# Side-chain changes in an antibody Fv against a bacterial NUDIX protein

The target was a bacterial NUDIX domain-containing protein, and the binder an antibody Fv, numbered sequentially along each chain.

Target sequence: MDCTFKTDEGKFNFRVGALIKDYENGGRGRILMVRNPAERPNVWYSVGGRVQYGETLEEAVLRELKEETGFTCEVERLCALHENFFTANDGTPYHEISGYFLVKMTDELRAIQTGHLTTGGPNGEYLEWIDLNDLEGKTIFPNFFTTVDFSKETGILHFIKHGNDTELRAK

Starting design: VH: EVQLQESGPGLVKPSETLSLTCTVSGDLFGNVYWNWIRQPPGRALEWMGYILGLDITKYSLSLRSRITISRDTSKNQYSLRLSSVTAADTAMYYCALWLVGRLEYYYWGQGTTVTVSS VL: DIVLTQSPSSLSASVGDRVTITCRASESITYFGLTDLHWFQQKPGKAPKLLIYLVSNLQSGVPSRFSGSGSGTDFTLTISSLQPEDFATYYCQQKHDGLFTFGQGTKLEIK

Computed backbone of the complex, before any changes:
Amino acid sequence: MDCTFKTDEGKFNFRVGALIKDYENGGRGRILMVRNPAERPNVWYSVGGRVQYGETLEEAVLRELKEETGFTCEVERLCALHENFFTANDGTPYHEISGYFLVKMTDELRAIQTGHLTTGGPNGEYLEWIDLNDLEGKTIFPNFFTTVDFSKETGILHFIKHGNDTELRAK
Amino acid sequence: EVQLQESGPGLVKPSETLSLTCTVSGDLFGNVYWNWIRQPPGRALEWMGYILGLDITKYSLSLRSRITISRDTSKNQYSLRLSSVTAADTAMYYCALWLVGRLEYYYWGQGTTVTVSS
Amino acid sequence: DIVLTQSPSSLSASVGDRVTITCRASESITYFGLTDLHWFQQKPGKAPKLLIYLVSNLQSGVPSRFSGSGSGTDFTLTISSLQPEDFATYYCQQKHDGLFTFGQGTKLEIK
């Protein structure tokens, strides 16, 4: 059972996401993202999903990584906490909390090719490598995957997003 | 339907190189380990190594100084080379594709026996 | 290096018996509830066949009398009511740090 509930004012979600970053591509590196071209053709989002009742955050992100990449993965650490206040396409207000994990890079993950279908048949979700030197025309969620080098951080960064405004809070 | 067939010489002389090819037919979905596995007569299965997409390889520690696995994507084939063979390398050799994801699919070849003998 | 040790190495049992085969890893291979541990059946002269993947998931087409369990270092394969066609050798297999290893096998003979 997903950790979600409704109120008269909107909906709450608790999610996890995976930062899968490969520095071997040179420059700023590349990140492995998910896109559903049939539903959201211009948005790339993290591997991840809702936390289920009874899971730790690590268990949830590892389950989502297995489901979406096919590989059993390891995480290095929880690297970001994200509070996201947005309105869905159907007008529903959302209050979403997400934990983001830095994923230990492996040869298996590096072997994934852009355009690999992960779920839902030909109208489903695809894994795509995004070159951090070539972001023009792409919407990346969460945006701090592209602006923060988490290899230079040792703590958990706290981000708060209201609509299009994202703010990094002091510790 | 995915099918695999091993091919190569059944007899190899000591100190020479064992060379096998696996021919794959059928469509694959998902992420795939392209494996070689062997089984000496009357003994346990031994994983030798795999190749992944983009020709990334991983080999068992006991064999990594002597083994090379390579792919020819134009022919839908992958190959095993094992150098400096001895009688201990006499075994049944299998190619195997392991598709991983929400469900696991394992496809094995029939196996081919290689004898290392003078 | 992960070493998988199966017990027993061989056994004889009668049709209808409940059979349990164990696989012990030299160190824990469970990572936050996920374990790359699988069970294979191999009949003489044939390639192995996957029975159970990720500890406890029954592969399609495998009879429900087969089941798997365990975590950490200790894993079991159970056949709830042995059938004549279950004569075979059984292997556990794991992946850790990108490397696969097999257990030494358990030969099951039907009396």
């Amino acid at each position: 059972m997903d950790c979600t509930f409704k109120t008269d004012e909107g909906k709450f979600n608790f999610r996890v996401g995976a930062l899968i970053k490969d520095y071997e591509n040179g420059g700023r590196g590349r990140i492995l993202m998910v896109r559903n071209p049939a539903e959201r053709p211009n948005v790339w989002y993290s591997v991840g999903g809702r936390v289920q009742y009874g899971e730790t955050l690590e268990e949830a992100v590892l389950r989502e990584l297995k489901e979406e990449t096919g590989f059993t993965c390891e995480v290095e650490r929880l690297c970001a906490l994200h509070e996201n206040f947005f309105t869905a396409n159907d007008g529903t207000p959302y209050h979403e909390i997400s934990g983001y994990f830095l994923v230990k890079m492996t040869d298996e993950l590096r072997a994934i090719q852009t355009g690999h279908l992960t779920t839902g048949g030909p109208n489903g979700e695809y894994l795509e490598w995004i070159d951090l030197n070539d972001l023009e025309g792409k919407t990346i969620f969460p945006n701090f995957f592209t602006t923060v080098d988490f290899s230079k951080e040792t703590g958990i960064l706290h981000f708060i997003k209201h609509g299009n405004d994202t703010e990094l809070r002091a510790k | 339907e995915v099918q695999l067939q091993e091919s190569g010489p059944g007899l190899v002389k000591p100190s020479e190189t064992l060379s096998l090819t696996c021919t794959v037919s059928g469509d694959l979905f998902g992420n795939v380990y392209w494996n070689w596995i062997r089984q000496p007569p009357g003994r346990a299965l031994e994983w030798m190594g795999y190749i992944l997409g983009l020709d990334i390889t991983k080999y068992s520690l006991s064999l990594r100084s002597r083994i090379t696995i390579s792919r020819d994507t134009s022919k839908n084939q992958y190959s095993l080379r094992l150098s400096s063979v001895t009688a201990a390398d006499t075994a049944m050799y299998y190619c195997a594709l392991w598709l991983v994801g929400r469900l696991e699919y394992y496809y094995w070849g029939q196996g081919t026996t290689v004898t290392v003998s003078s | 290096d992960i070493v998988l040790t199966q017990s027993p190495s061989s056994l004889s049992a009668s049709v209808g018996d409940r059979v349990t085969i164990t696989c012990r890893a030299s160190e824990s291979i469970t990572y936050f509830g996920l374990t790359d541990l699988h069970w294979f059946q191999q009949k003489p002269g044939k390639a192995p066949k996957l029975l159970i993947y990720l500890v406890s998931n029954l592969q399609s087409g495998v009879p429900s009398r087969f089941s798997g369990s365990g975590s950490g270092t200790d894993f079991t394969l159970t056949i709830s009511s042995l059938q004549p066609e279950d004569f075979a050798t059984y292997y556990c297999q794991q992946k850790h740090d990108g490397l696969f290893t097999f257990g030494q096998g358990t030969k099951l003979e039907i009396k």

The target site included helical residues such as Leu62, Lys66, Asp107, Glu108 and Ala111, a loop from Gly70 to Glu74, and a strand from Gly115 to Thr119. Each design was compared with the baseline, the best design up to that point, initially the starting Fv. All structures and binding effects were model predictions, and experiments might show something different.

1. Changing VH Ile56 to Tyr and VH Lys58 to Asn was predicted to destabilize the complex severely. In CDR-H2, Ile56 had packed against target Asp107, Arg110 and Ala111, while Lys58 formed a salt bridge with Asp107. The variant had no reliable pose, so the added bulk and the lost charge were both possible causes.

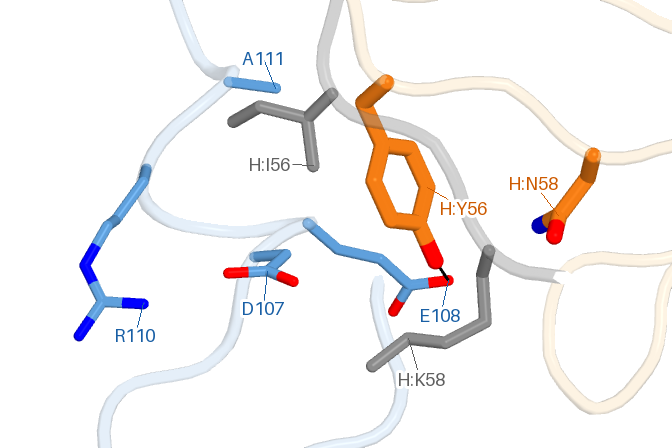
VH Ile56 to Tyr and Lys58 to Asn near target Asp107, Glu108, Arg110 and Ala111, with old side chains gray, new ones orange and target residues blue. Each close-up shows one of several predicted models, with close polar atoms joined by dashes; the description keeps to bonds found in a majority of the models.

2. With VH Val100 to Asn, computed binding went down sharply. This CDR-H3 valine had rested on target Gly70 and Phe71, a surface that probably suited a nonpolar group better than an amide. The variant could not be placed with confidence.

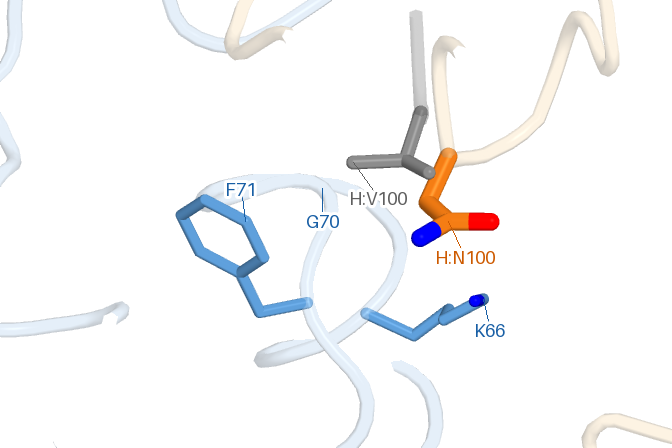
VH Val100 to Asn near target Lys66, Gly70 and Phe71.

3. VH Gly30 to Leu, in CDR-H1, underperformed in silico. Glycine had grazed target His116, and leucine only brushed Gln113 through His116. Meanwhile VH Val100 lost its packing and VH Glu104 its salt bridge to target Lys66, suggesting that the larger residue shifted the Fv.

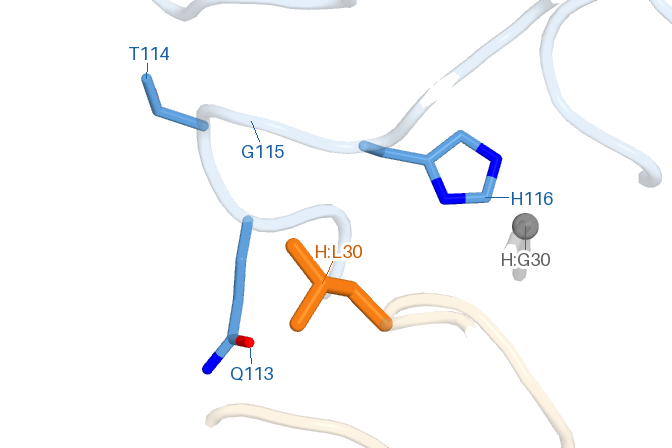
VH Gly30 to Leu beside target Gln113 through His116, with the old binder laid onto the new pose.

4. VH Gly101 to Ala was predicted to weaken binding greatly. The glycine had lightly touched target Lys66 and Gly70, and the variant gave no dependable pose. CDR-H3 may have lacked room for a methyl group, or needed a backbone shape that favors glycine.

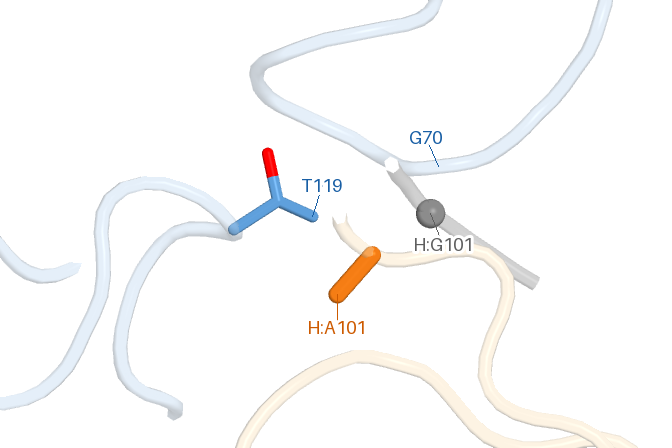
VH Gly101 to Ala near target Gly70 and Thr119.

5. Computed binding fell when VH Tyr33 to Phe was combined with VL Asp97 to Asn. Phenylalanine stayed against target Phe71 but lost tyrosine's packing and hydrogen bond with Glu108. In CDR-L3, Asn97 removed a negative charge near target Glu74 but made no lasting contact. The lost Glu108 contacts were a plausible cost, though neither change was tested alone.

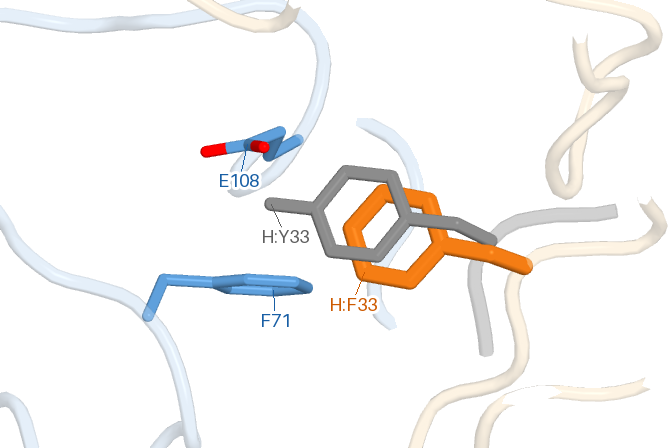
VH Tyr33 to Phe beside target Phe71 and Glu108.

6. VH Glu104 to Asp underperformed badly in silico. The CDR-H3 glutamate had formed a salt bridge with target Lys66. Aspartate holds the same charge closer to the backbone, where it may have been poorly accommodated, but the pose was too uncertain to tell.

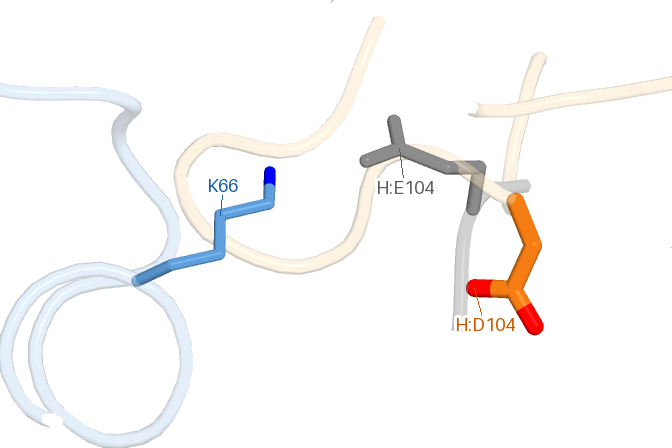
VH Glu104 to Asp near target Lys66, with the variant laid onto the earlier design's pose.

7. Together, VH Asn31 to Ser, VH Tyr33 to Phe and VL Leu34 to Arg were predicted to destabilize the complex strongly. Asn31 had hydrogen-bonded to the target Thr69 backbone and packed on Phe71, Tyr33 had engaged Phe71 and Glu108, and Leu34 had lain against target Leu62. No trustworthy pose emerged, and the three effects could not be separated.

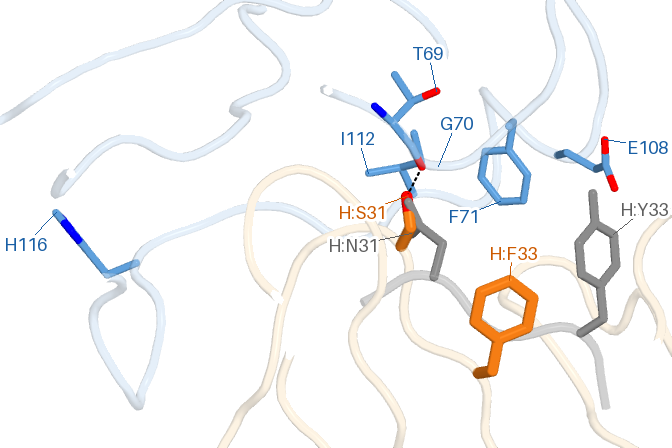
VH Asn31 to Ser and Tyr33 to Phe among target Thr69, Gly70, Phe71, Glu108, Ile112 and His116.

8. With VH Glu104 to Tyr, computed binding went up. The salt bridge disappeared, and tyrosine only skimmed target Lys66 and Gly70. However, VL Leu34 now packed on Lys66, VL Tyr31 gained contact with target Thr72, and VL Asp97 no longer sat close to target Glu74. The benefit therefore seemed to come from a better seating of VL. This design became the baseline.

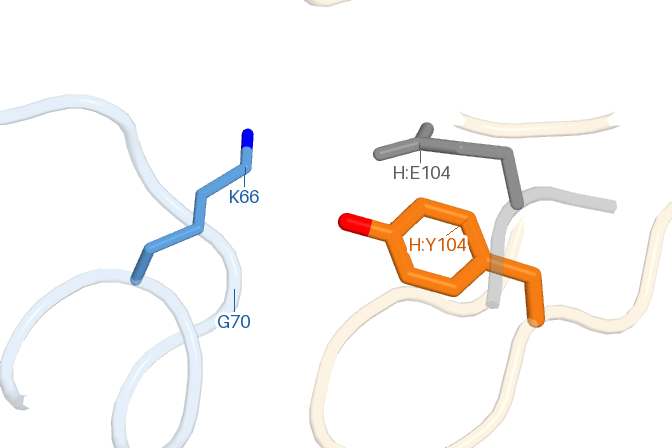
VH Glu104 to Tyr beside target Lys66 and Gly70.

9. The pairing of VH Phe29 to Asn with VL Phe32 to Met was predicted to strengthen binding. Phe29 had made no steady contact, whereas Asn29 reached target His116. In CDR-L1, flexible methionine kept the ring's contacts with target Glu58 and Leu62 but not Glu59, and VL Tyr31 left Leu62. Either change could have supplied the gain, and both entered the baseline.

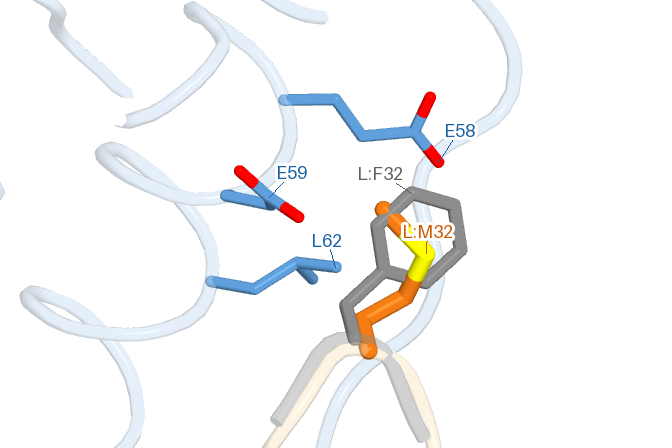
VL Phe32 to Met beside target Glu58, Glu59 and Leu62.

10. VH Gly53 to Pro, Trp98 to Leu and Leu103 to Lys left computed binding about level. Proline turned a glancing contact with target Ala111 and Gln113 into packing. Position 98 still made no steady contact, and 103 still only grazed target Thr119. VH Tyr104 gained a hydrogen bond to the target Gly70 backbone, perhaps offset by loss of the VH Lys58 salt bridge and VL Tyr31's contact with target Thr72. The baseline was retained.

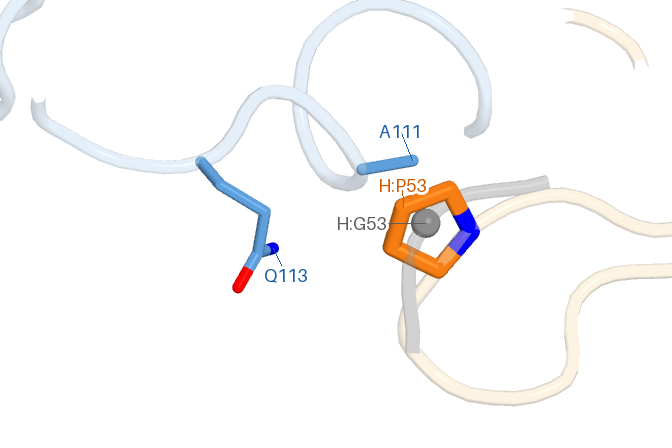
VH Gly53 to Pro beside target Ala111 and Gln113.

11. VH Tyr104 to Asp was predicted to weaken binding drastically. Aspartate lost even tyrosine's light contact with target Lys66 and Gly70. Although VH Asn29 gained packing on target Leu117, the salt bridges from VH Lys58 to target Asp107 and VH Arg102 to target Glu68 vanished, as did VL Tyr31's contact with Thr72. As in design 6, a short acid appeared to suit this position poorly, despite the nearby lysine.

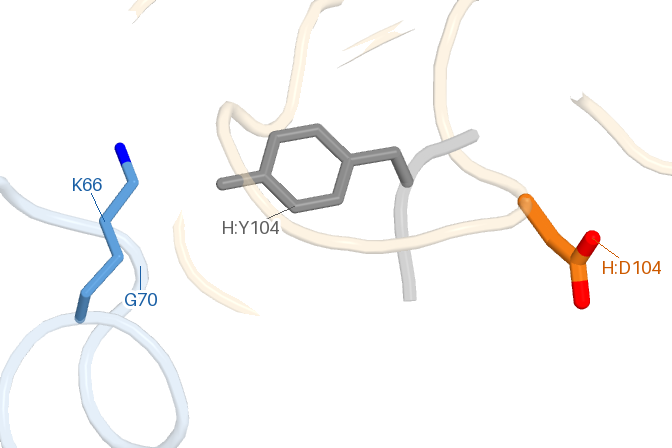
VH Tyr104 to Asp near target Lys66 and Gly70.

12. VH Tyr33 to Phe with VH Tyr104 to Val performed much like the baseline in silico and did not replace it. Phe33 kept target Phe71 without the hydrogen bond to Glu108, and Val104 made no persistent contact. VH Asn31 left target Thr69 and Phe71, and VH Lys58 lost its salt bridge. New backbone hydrogen bonds from VH Asn29 to target Leu117 and Asn31 to His116, plus VH Leu99 packing on target Gly70, may have compensated. Neither tyrosine appeared indispensable here.

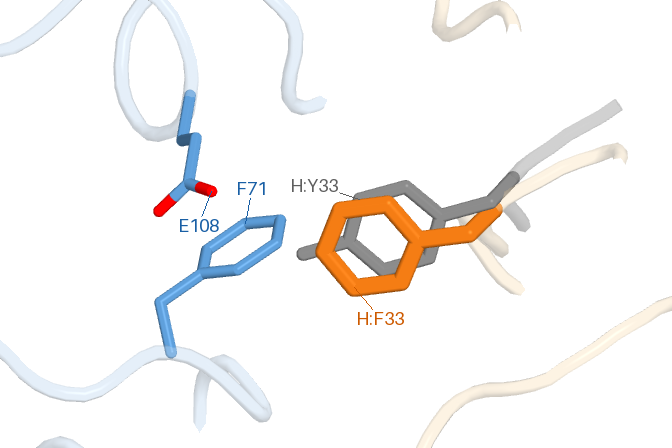
VH Tyr33 to Phe near target Phe71 and Glu108.

13. Combining VH Gly53 to Pro, VL His96 to Lys and VL Gly98 to Ser was predicted to stabilize the complex. Proline again packed on target Ala111 and Gln113, and may have stiffened CDR-H2. Position 96 remained without steady contact, and 98 still just brushed target Glu108. Since proline had also appeared in the level design 10, these contacts did not fully explain the gain. All three changes joined the baseline.

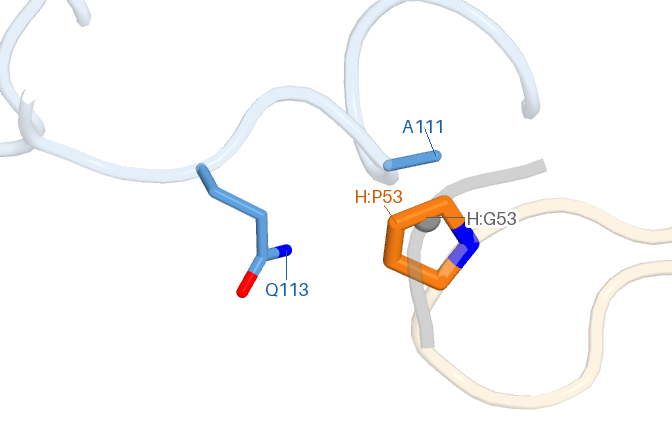
VH Gly53 to Pro against target Ala111 and Gln113.

14. Computed binding dropped steeply with VH Asn29 to Leu and VL Asp36 to Gly. In this baseline, Asn29 hydrogen-bonded to the backbone of target Gly115 and Leu117 and packed on His116 and Leu117, which leucine merely grazed. Glycine gave up Asp36's salt bridge with target Lys66 and hydrogen bond with Thr72, while VL Tyr31 traded Thr72 for Leu62. Both polar losses could have contributed.

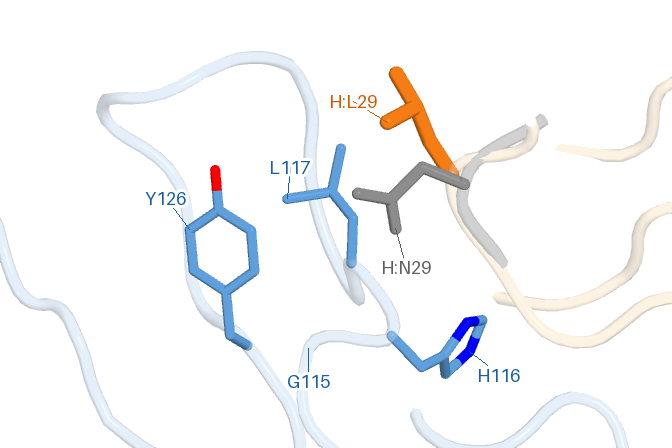
VH Asn29 to Leu near target Gly115, His116, Leu117 and Tyr126.

15. VH Asn31 to Val with VL Leu34 to Tyr underperformed by a wide margin in silico. Valine lost asparagine's hydrogen bonds to the target Thr69 backbone and His116, and its packing on Phe71. Tyr34 kept target Lys66 but exchanged Leu62 for Arg63. VH Lys58 also lost its salt bridge. New contacts from VH Val32 to target Phe71 and VH Arg102 to target Glu64 and Glu68 apparently did not make up the difference.

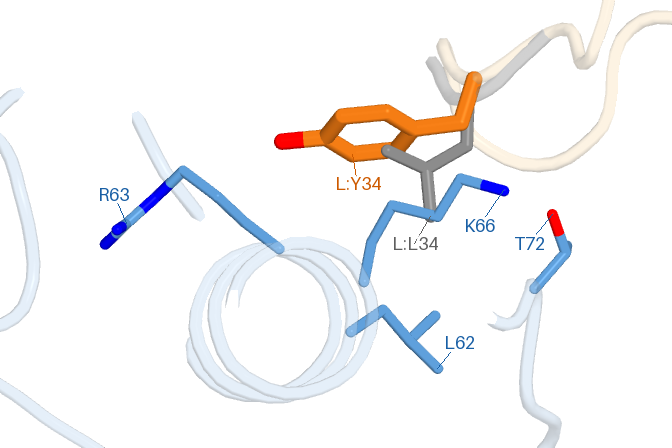
VL Leu34 to Tyr among target Leu62, Arg63, Lys66 and Thr72.

Design 13 was the best overall and far outperformed the starting Fv in silico, with a confidently predicted interface. It carried VH Asn29, Pro53 and Tyr104, and VL Met32, Lys96 and Ser98.

Final design: VH: EVQLQESGPGLVKPSETLSLTCTVSGDLNGNVYWNWIRQPPGRALEWMGYILPLDITKYSLSLRSRITISRDTSKNQYSLRLSSVTAADTAMYYCALWLVGRLYYYYWGQGTTVTVSS VL: DIVLTQSPSSLSASVGDRVTITCRASESITYMGLTDLHWFQQKPGKAPKLLIYLVSNLQSGVPSRFSGSGSGTDFTLTISSLQPEDFATYYCQQKKDSLFTFGQGTKLEIK

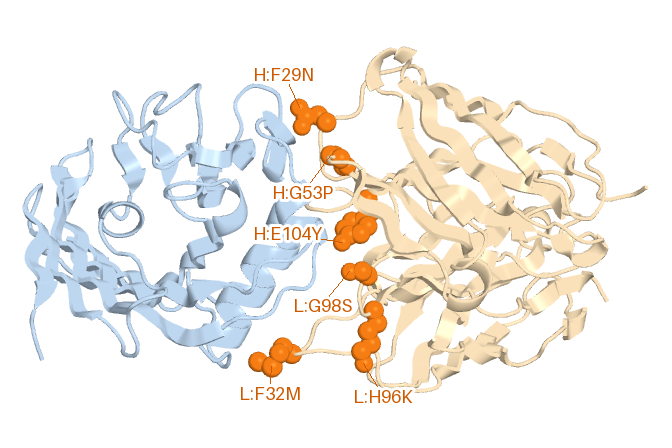
The whole final complex, with the target pale blue, the binder pale orange and side chains that differ from the start as orange spheres.

For this target, the predictions favored polar groups facing exposed backbone: VH Asn29 at the target Gly115 to Leu117 strand, and VH Asn31 at Thr69. They favored nonpolar packing from VH Val100 at target Gly70, VH Leu52, Pro53 and Ile56 around Ala111, and VL Met32 and Leu34 at Leu62, with an aromatic VH residue 33 against Phe71. The preferred design also paired VL Asp36 with target Lys66, VL Lys95 with Glu108 and VH Lys58 with Asp107, although that last bridge was lost in some level designs. Several of these preferences rested on combined changes or on contacts alone. The single changes gave the clearest advice: keep glycine at VH 30 and 101, avoid asparagine at VH 100, and prefer tyrosine at VH 104 to an acid, especially aspartate.